The starting design is an antibody Fv directed at a bacterial NAD(P)-binding domain-containing protein. Residues are numbered sequentially along each chain, not by an antibody numbering scheme.

Target: MTRILIIGASGQISQEAIDLYLQNTDFDLTLLARNKAKLPEYDSNRVTIIEGDATDKNTVANALDNVDTVFVSSTGETLGAQAKTVIESMDDNGTKRLIFVTSLNTLHEVPGKFGEWNDENIGPYLAPFREATEAIESSDLDYTIFRPAWLTNYDEIDYEVTQRDEPFKGTEVSRKSVADLAVKISQDPKLHSKENIGLNKPNTDGDKPSWM

Starting design: VH: QVQLTESGPGLVAPSQSLSITCTVSGFYDDILTIHWVRQPPGKGLEWLVVINEFGYEYYNSALKSRLSISKDNSKSQVFLKMNSLQTDDTAMYYCARFFSFKYWGQGTTLTVSS VL: DIELTQSPATLSVTPGDSVSLSCRASQSVYSYLHWYQQKSHESPRLLIKYAKTLMSGIPSRFSGSGSGTDFTLSINSVETEDFGMYFCQQNNTVHITFGGGTKLEIK

This is the structural model for those sequences.
């Protein structure tokens, strides 16, 4: 049975992804969260919960037991260290497929006034995402990196992708859209193999997110 | 134009606590991010703490055990509290906006003396 | 934390001289490096943001260059109002740091 490890499981993108995995696949899930009390109750036949920190190698190694694909949607100052620990543990375990969520402008790729707006308002928060990206792209893993636009909670799946070398498009994308692509890649592991892709809702170009 | 105004007690005895206020006025349409920065007399600038519109707080690691930051959205005010004051906490205290600090307040002087 | 080292600590010049002030970061800050001028009894004033972008109202004799770890503020033909302290600052991370400053003084 295919098993997906979700790191940062209490996060909002992860919660959307868990729902879609359980609804649309027969996959089993291992959830890694720092505080399992934040997680809802799940069917124990399909979901295994591990409480711990993704910077702890023993925790990540235990979470990787029988895992086919790792999905990371985590934040914070330790995300670079989390990425390095995940990479090392996957190398040791032999698990190859990684889906890792970062952020728009991690590659300095957002053009124009929107790029300037992001630098002014969130630029410093991106440093851990850049550290993680450098580590992942230097690895031998079969990775896909997501750079989503500003996240909404709209109940929709509506997105397009841009390649690493393309200017970033749009300003927003739903968390459910980001989660949908993670599920699709888990169902077809060759999809977006070794790519670093932007994600945005079509036709949302602007100087800042629409609600700002 | 956004304007920043600091207010505080001026003179405080050692071991007491500081509470100073940054009042934000004027129109803005960006994420409000407010920092506290201090400058001891004749010395350089030292960043203390940031709070953003969503309430995320990041502290100077050397001082974080003594610092807290909070806000009152209804009054557009940001509050800095520093506990266990010592004489080397004597400084000009500024609030500033953005991460490239285009906007600075005029500063408020804190003297810690018995 | 990212340490910023400014040099020289003091620069004594005659009005009309051209000068360069250095800021070196302990690790790459990409272009997230900013320059400030501070005169006695005043708040710092942002001169240059993101290494190279001159702020509105700042004279064109000021310019910035560099990326990564090595940055320079240049003043072409120093004027008497330019004397004061100059600081660099990085925001590559949320843990903001400043350089120790360079004092620009009249010879």
């Amino acid at each position: 049975m295919t098993r997906i490890l979700i790191i940062g499981a209490s996060g909002q993108i992860s919660q959307e992804a868990i729902d879609l995995y359980l609804q649309n696949t027969d996959f089993d899930l291992t959830l890694l969260a720092r505080n399992k009390a934040k997680l809802p109750e799940y069917d124990s036949n399909r979901v295994t919960i591990i409480e711990g920190d993704a910077t702890d190698k023993n925790t990540v190694a235990n979470a990787l037991d029988n895992v086919d694909t790792v999905f990371v949607s985590s934040t914070g100052e330790t995300l670079g260290a989390q990425a390095k620990t995940v990479i090392e543990s996957m190398d040791d375990n032999g698990t190859k497929r990684l889906i890792f969520v970062t952020s728009l402008n991690t590659l300095h790729e957002v053009p124009g006034k929107f790029g300037e707006w992001n630098d002014e308002n969130i630029g410093p928060y991106l440093a851990p995402f850049r550290e993680a990206t450098e580590a992942i792209e230097s690895s031998d893993l079969d990775y896909t990196i997501f750079r989503p636009a500003w996240l909404t909670n709209y109940d929709e799946i509506d997105y397009e992708v841009t390649q690493r070398d393309e200017p970033f498009k749009g300003t927003e994308v739903s968390r459910k859209s980001v989660a949908d692509l993670a599920v699709k890649i888990s169902q077809d592991p060759k999809l977006h193999s070794k790519e670093n892709i932007g994600l945005n809702k079509p036709n949302t170009d602007g100087d800042k997110p629409s609600w700002m | 134009q956004v304007q920043l105004t600091e207010s505080g007690p001026g003179l405080v005895a050692p071991s007491q606590s500081l509470s100073i206020t940054c009042t934000v006025s004027g129109f803005y349409d960006d994420i409000l991010t407010i920092h506290w920065v201090r400058q001891p007399p004749g010395k350089g600038l030292e960043w203390l703490v940031v709070i953003n519109e969503f309430g995320y707080e990041y502290y100077n690691s050397a001082l974080k055990s003594r610092l807290s930051i909070s806000k009152d959205n209804s009054k557009s005010q940001v509050f800095l509290k520093m506990n266990s004051l010592q004489t080397d906490d004597t400084a000009m205290y500024y609030c500033a906006r953005f991460f490239s600090f285009k906007y600075w307040g005029q500063g408020t002087t804190l003297t810690v003396s018995s | 934390d990212i340490e910023l080292t400014q040099s020289p600590a003091t620069l004594s010049v005659t009005p009309g001289d051209s000068v360069s002030l250095s800021c070196r970061a302990s690790q790459s800050v990409y272009s997230y490096l900013h320059w400030y001028q501070q005169k006695s009894h005043e708040s710092p004033r942002l001169l240059i943001k993101y290494a190279k972008t001159l702020m509105s109202g700042i004279p064109s004799r000021f310019s910035g260059s560099g990326s990564g770890t090595d940055f320079t503020l240049s003043i072409n033909s120093v004027e008497t109002e330019d004397f004061g302290m100059y600081f660099c600052q990085q925001n590559n991370t949320v843990h903001i740091t400043f350089g120790g400053g360079t004092k620009l003084e009249i010879k």

Every structure here is a prediction, and every statement about binding is inferred from those structures, not measured.

The Fv sits across a helical stretch of the target running from W117 to R130. Target P124 and Y125 meet heavy-chain F99 and light-chain V94, and Y125 also packs against heavy-chain Y58 and hydrogen-bonds to heavy-chain N52. Nearby, the acidic target residues D119 and E120 face light-chain Y32, K49 and Y50 and heavy-chain F98 and S100. Target loops supply further contacts through E77, H108, K208 and M212. Each mutant is made from, and compared with, the best design so far, called the working design.

## Mutant 1: light-chain S31→Y

Light-chain S31→Y gives a mutant predicted to bind more tightly than the starting design. The serine, in CDR-L1, makes no steady contact with the target. The tyrosine packs against target H108 and D119 and hydrogen-bonds to both, although neighboring light-chain Y32 stops packing on target R130. The gain probably comes from reach, since the longer side chain brings a ring and a hydroxyl to polar surface that serine leaves unused. This mutant becomes the working design.

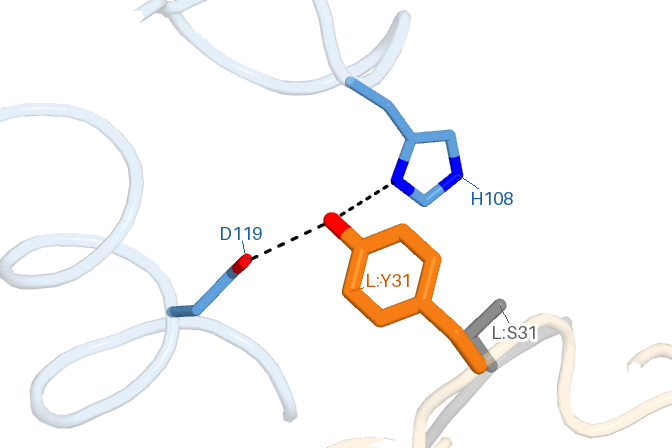
Light-chain S31→Y beside target H108 and D119, with the old side chain in gray, the new one in orange and target residues in blue. In every panel, a dashed line is a polar contact in that particular model; the text goes by what most predictions agree on, which may be fewer bonds.

## Mutant 2: heavy-chain F98→N

Against the target, the heavy-chain F98→N mutant is predicted to perform better than the working design. The phenylalanine in CDR-H3 packs on target E120, whereas the asparagine only grazes it, and heavy-chain D29 loses a backbone hydrogen bond to target K208. These losses do not explain an improvement. Possibly a small polar residue is a better neighbor for the carboxylate than a hydrophobic ring. The replacement is carried forward.

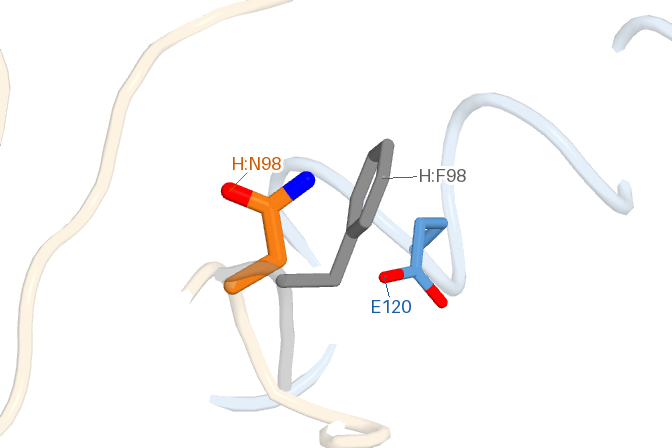
Heavy-chain F98→N beside target E120.

## Mutant 3: heavy-chain F99→L

The effect of heavy-chain F99→L is to reduce predicted binding sharply. The CDR-H3 phenylalanine lies against target P124 and Y125. Leucine keeps P124 and picks up E120 and N121, but no longer packs on Y125. A flat aromatic face suits proline and tyrosine rings, and a branched aliphatic side chain seems a poor substitute. F99 stays.

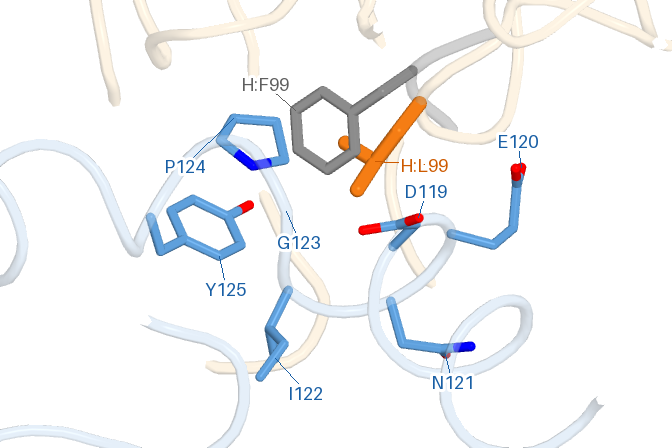
Heavy-chain F99→L with the target stretch from D119 to Y125.

## Mutant 4: heavy-chain E53→P and Y58→R

Heavy-chain E53→P together with Y58→R is predicted to bind more loosely than the working design. Both lie in CDR-H2, where position 53 has no steady target contact before or after. Y58 packs on target E77 and Y125. Arginine keeps E77 and forms a salt bridge with it, but leaves Y125, which heavy-chain Y56 now contacts. Either the lost ring or the proline's constraint on the loop could be responsible, and this mutant cannot separate them. Neither replacement is kept.

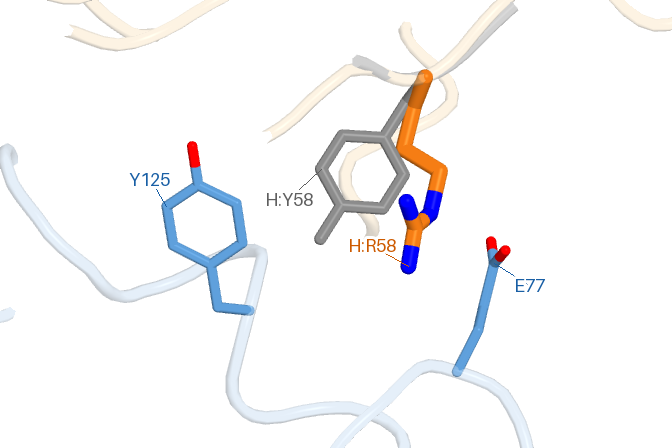
Heavy-chain Y58→R beside target E77 and Y125.

## Mutant 5: heavy-chain T33→A

The heavy-chain T33→A mutant performs on par with the working design in the prediction. Threonine and alanine at this CDR-H1 position both make only marginal contact with target Y125. Elsewhere, light-chain V94 gains a backbone-to-backbone hydrogen bond with target P124, while heavy-chain D30 loses its hydrogen bond to target W117. The threonine appears to contribute little, and the working design is unchanged.

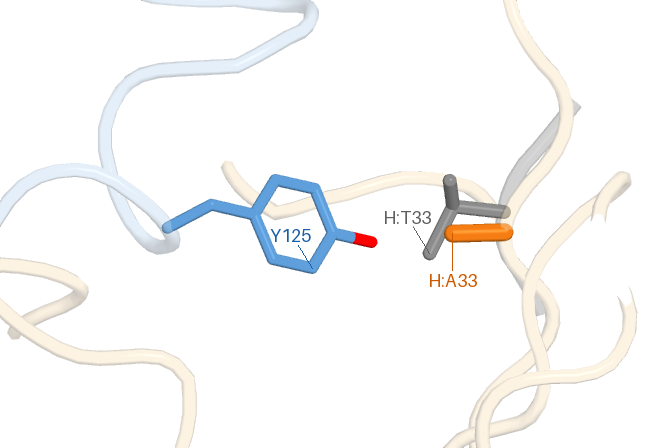
Heavy-chain T33→A beside target Y125.

## Mutant 6: heavy-chain F99→E

What heavy-chain F99→E does is greatly weaken predicted binding. The glutamate packs on target E120 and P124, makes a backbone hydrogen bond to E120, and replaces the ring's packing on Y125 with a hydrogen bond. Heavy-chain N98 and S100 gain contacts with E120, but heavy-chain N52 loses its bond to Y125. The added contacts probably cannot make up for removing the aromatic ring and placing a negative charge near an acidic residue. The mutant is set aside.

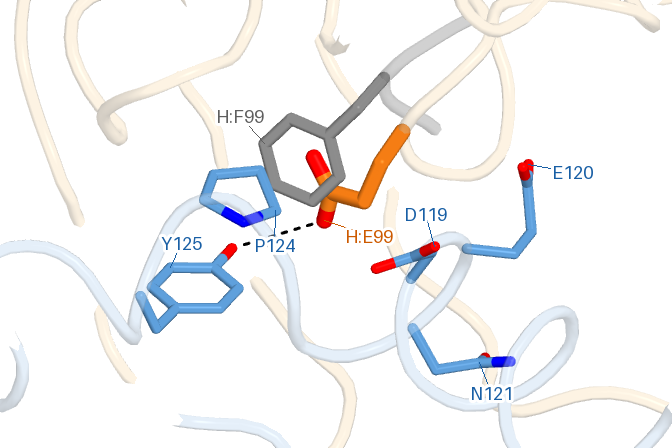
Heavy-chain F99→E among target D119, E120, N121, P124 and Y125.

## Mutant 7: light-chain Y50→L

Light-chain Y50→L is predicted to make a far looser complex. In the working design, this CDR-L2 tyrosine packs on target D119 and hydrogen-bonds to both the side chain and the backbone of E120. Leucine has no steady contact with the target, and the bond between heavy-chain D30 and target W117 also disappears. A shorter, purely nonpolar side chain apparently has little to offer this acidic patch. Y50 is retained.

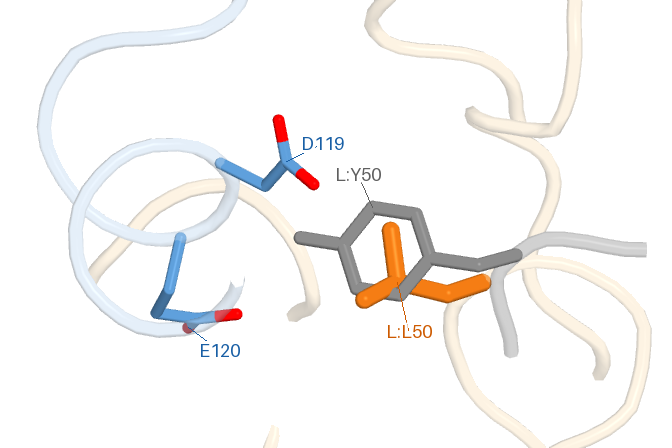
Light-chain Y50→L beside target D119 and E120.

## Mutant 8: light-chain V94→Q

Against the target, the light-chain V94→Q mutant is expected to perform much worse than the working design. Glutamine at this CDR-L3 position packs on target P124 and Y125 just as valine does, but its surroundings change. Heavy-chain Y58 loses Y125, and light-chain H95 loses its hydrogen bond to target E77. New contacts from heavy-chain Y56 to Y125, and from heavy-chain N98 and F99 to E120, do not compensate. The longer, polar side chain may disturb a space that fits a compact hydrophobic one. V94 stays.

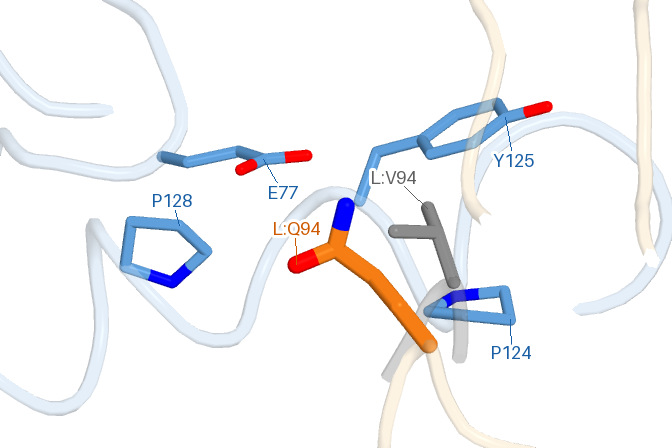
Light-chain V94→Q with target E77, P124, Y125 and P128.

## Mutant 9: heavy-chain Y58→D and light-chain Y30→I

Combining heavy-chain Y58→D with light-chain Y30→I reduces predicted binding. The aspartate gives up the tyrosine's packing on target E77 and Y125 and sets a like charge close to E77, which also loses its hydrogen bond from light-chain H95. In CDR-L1, isoleucine packs on target H108 as the tyrosine does. Lost packing and repulsion at position 58 are plausible causes, but neither replacement is tested alone here. Both are dropped.

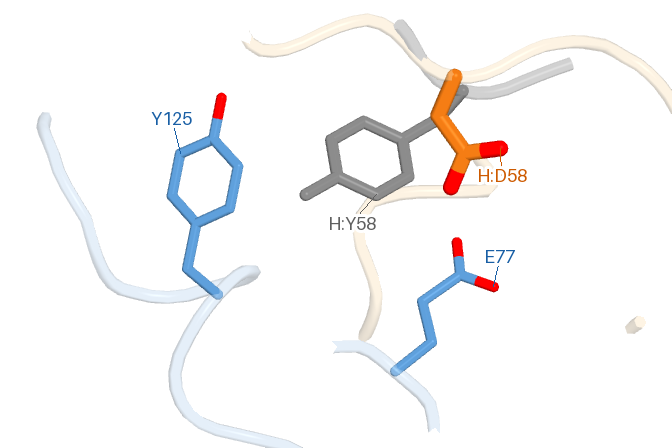
Heavy-chain Y58→D beside target E77 and Y125.

## Mutant 10: heavy-chain T33→A and light-chain N92→Y

Heavy-chain T33→A with light-chain N92→Y is predicted to bind more tightly than the working design. The CDR-L3 asparagine only brushes target P124, A127 and R130, whereas the tyrosine packs on A127 and R130. Its ring is well suited to lie against an alanine methyl group and a long arginine side chain.

Heavy-chain A33 has no steady target contact. As in mutant 5, light-chain V94 gains a backbone bond to target P124 and heavy-chain D30 loses target W117. Because T33→A alone makes little difference on the same background, the tyrosine is the likely source of the gain. Both replacements enter the working design.

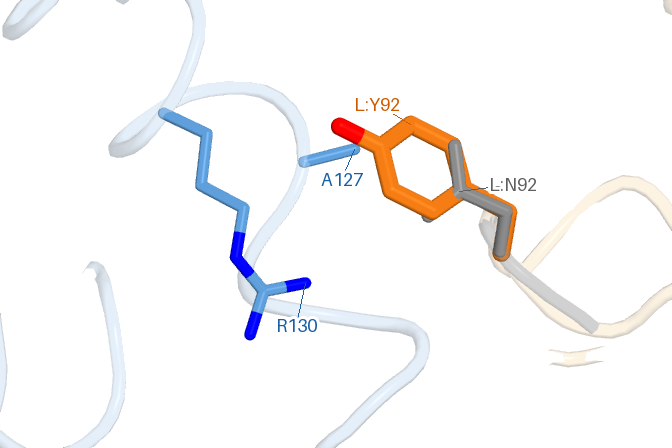
Light-chain N92→Y beside target A127 and R130.

## Mutant 11: heavy-chain F99→M

The heavy-chain F99→M mutant is computed to perform worse than the working design. Methionine preserves packing on target P124 and Y125 and adds packing on E120. It and heavy-chain S100 both gain backbone hydrogen bonds to E120, while light-chain K49 loses its salt bridge to that residue. Keeping both of phenylalanine's partners may explain why the penalty is milder than with leucine or glutamate, but a flexible chain still seems inferior to a rigid ring. F99 is kept.

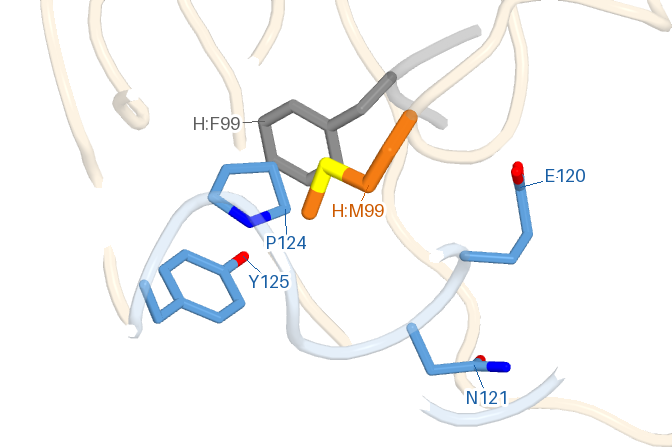
Heavy-chain F99→M among target E120, N121, P124 and Y125.

## Mutant 12: heavy-chain N52→M and light-chain T93→S

Together, heavy-chain N52→M and light-chain T93→S cause a large drop in predicted binding. In the working design, N52 in CDR-H2 hydrogen-bonds to target Y125, and T93 in CDR-L3 lightly touches target P124 and A127. The mutant cannot be placed on the target with confidence, so its contacts cannot be read and the loss cannot be assigned to either replacement. The working design stands.

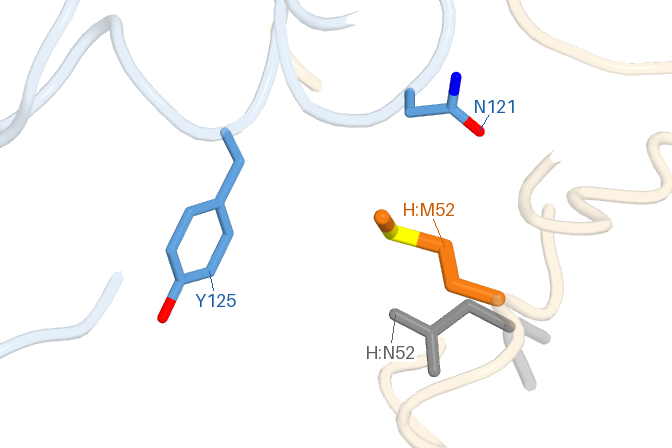
Heavy-chain N52→M with target N121 and Y125.

## Mutant 13: heavy-chain N52→M

Heavy-chain N52→M on its own is predicted to bind far more loosely than the working design. Methionine packs on target Y125 but loses the hydrogen bond that asparagine makes, and a bond gained between light-chain Y31 and target H108 does not offset the change. The position seems to need a small polar partner for Y125. This replacement could account for much of the loss in mutant 12, though the effect of T93→S remains unknown. N52 stays.

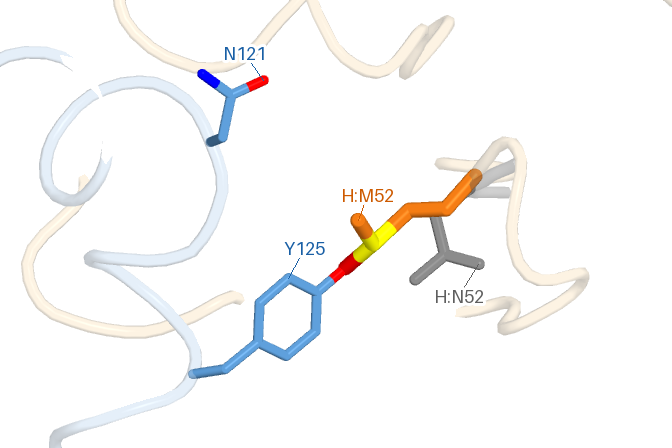
Heavy-chain N52→M, as a single replacement, beside target N121 and Y125.

## Mutant 14: light-chain N91→S

Against the target, the light-chain N91→S mutant is predicted to perform about as well as the working design. The CDR-L3 asparagine packs on target P124, which the shorter serine scarcely reaches. Target E120 also loses its salt bridge with light-chain K49 and its packing with light-chain Y50. The contacts do not show why these losses cost so little. With no clear gain, the replacement is not adopted.

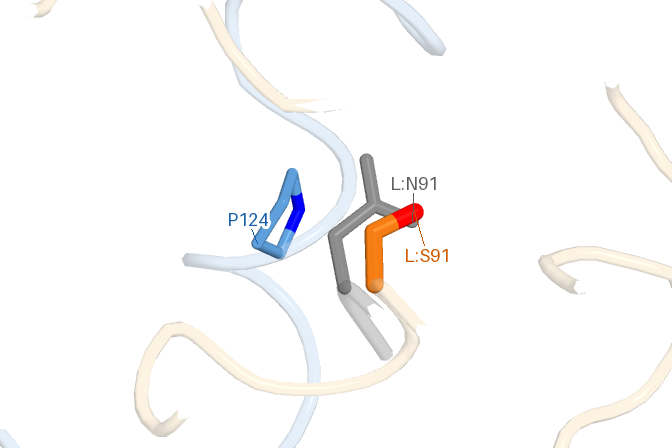
Light-chain N91→S beside target P124.

## Mutant 15: heavy-chain F99→L and S100→G

The joint effect of heavy-chain F99→L and S100→G is to reduce predicted binding severely. The pair removes the ring that packs on target P124 and Y125 and the serine side chain at a position that hydrogen-bonds to E120. The modelled complex is too uncertain for new contacts to be described. F99→L is already very costly in mutant 3, so glycine offers no rescue, but its own effect cannot be judged. Neither is kept.

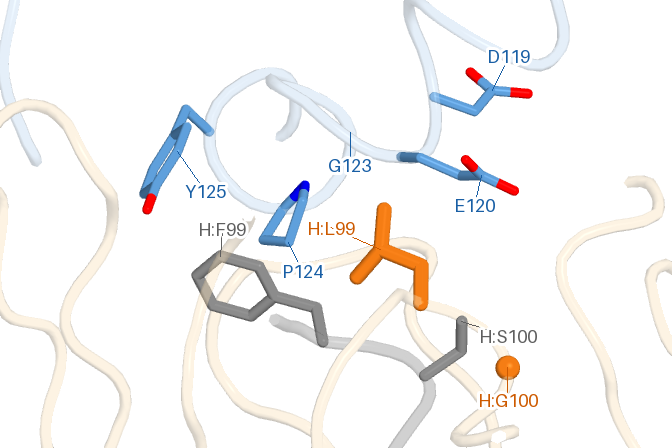
Heavy-chain F99→L and S100→G with target D119, E120, G123, P124 and Y125.

## Mutant 16: heavy-chain Y58→R

Heavy-chain Y58→R alone yields a complex predicted to be looser than the working design. As in mutant 4, arginine packs on target E77 and forms a salt bridge with it but leaves Y125. With no proline at position 53, the loss can now be traced to position 58. Both arginine and aspartate give up Y125 here, which suggests that the ring's packing matters more than matching the charge of E77. Y58 is retained.

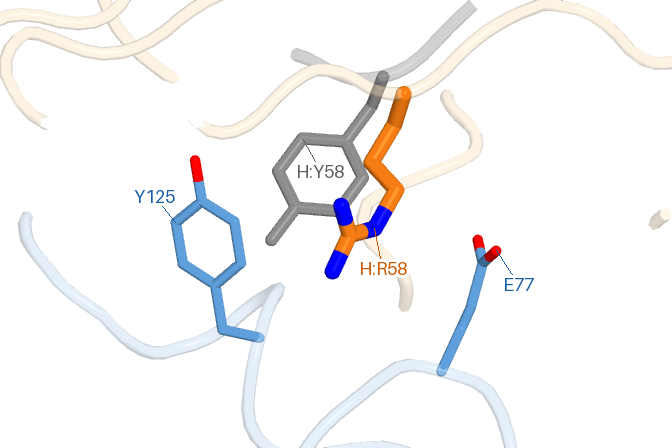
Heavy-chain Y58→R, as a single replacement, beside target E77 and Y125.

## The final design

The best design overall is mutant 10, carrying heavy-chain T33→A and F98→N and light-chain S31→Y and N92→Y. It is predicted to bind far better than the starting design, and its interface is modelled with confidence.

Final design: VH: QVQLTESGPGLVAPSQSLSITCTVSGFYDDILAIHWVRQPPGKGLEWLVVINEFGYEYYNSALKSRLSISKDNSKSQVFLKMNSLQTDDTAMYYCARNFSFKYWGQGTTLTVSS VL: DIELTQSPATLSVTPGDSVSLSCRASQSVYYYLHWYQQKSHESPRLLIKYAKTLMSGIPSRFSGSGSGTDFTLSINSVETEDFGMYFCQQNYTVHITFGGGTKLEIK

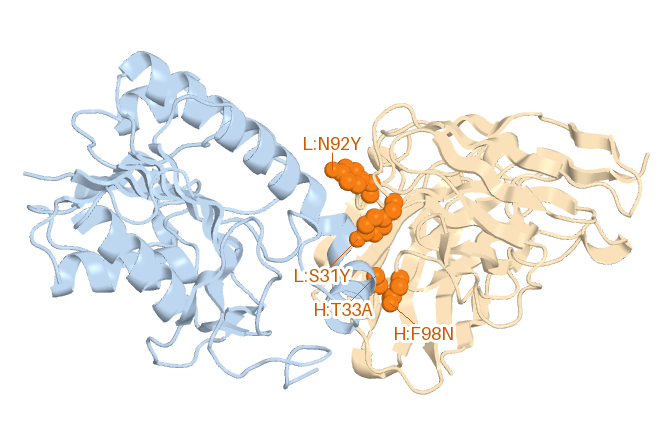
The whole final complex, with the target in pale blue, the binder in pale orange and the side chains that differ from the start as orange spheres.

## What this target wants from a binder

Around target P124 and Y125, the predictions favor close-fitting rings with a precise polar contact: phenylalanine at heavy-chain 99, tyrosine at heavy-chain 58, a compact valine at light-chain 94, and a hydrogen-bonding asparagine at heavy-chain 52. Along the polar flank they favor tyrosines, which can both pack and hydrogen-bond. Light-chain Y50 engages target D119 and E120, and tyrosines at light-chain 31 and 92 extend the interface over target D119, A127 and R130, where shorter residues hardly reach. At heavy-chain 98, beside target E120, asparagine is preferred to phenylalanine, while heavy-chain 33 and light-chain 91 tolerate smaller side chains.

The predictions argue against aliphatic or acidic residues at heavy-chain 99, methionine at heavy-chain 52, leucine at light-chain 50 and glutamine at light-chain 94. They also disfavor trading the ring at heavy-chain 58 for a charge, even one that forms a salt bridge with target E77.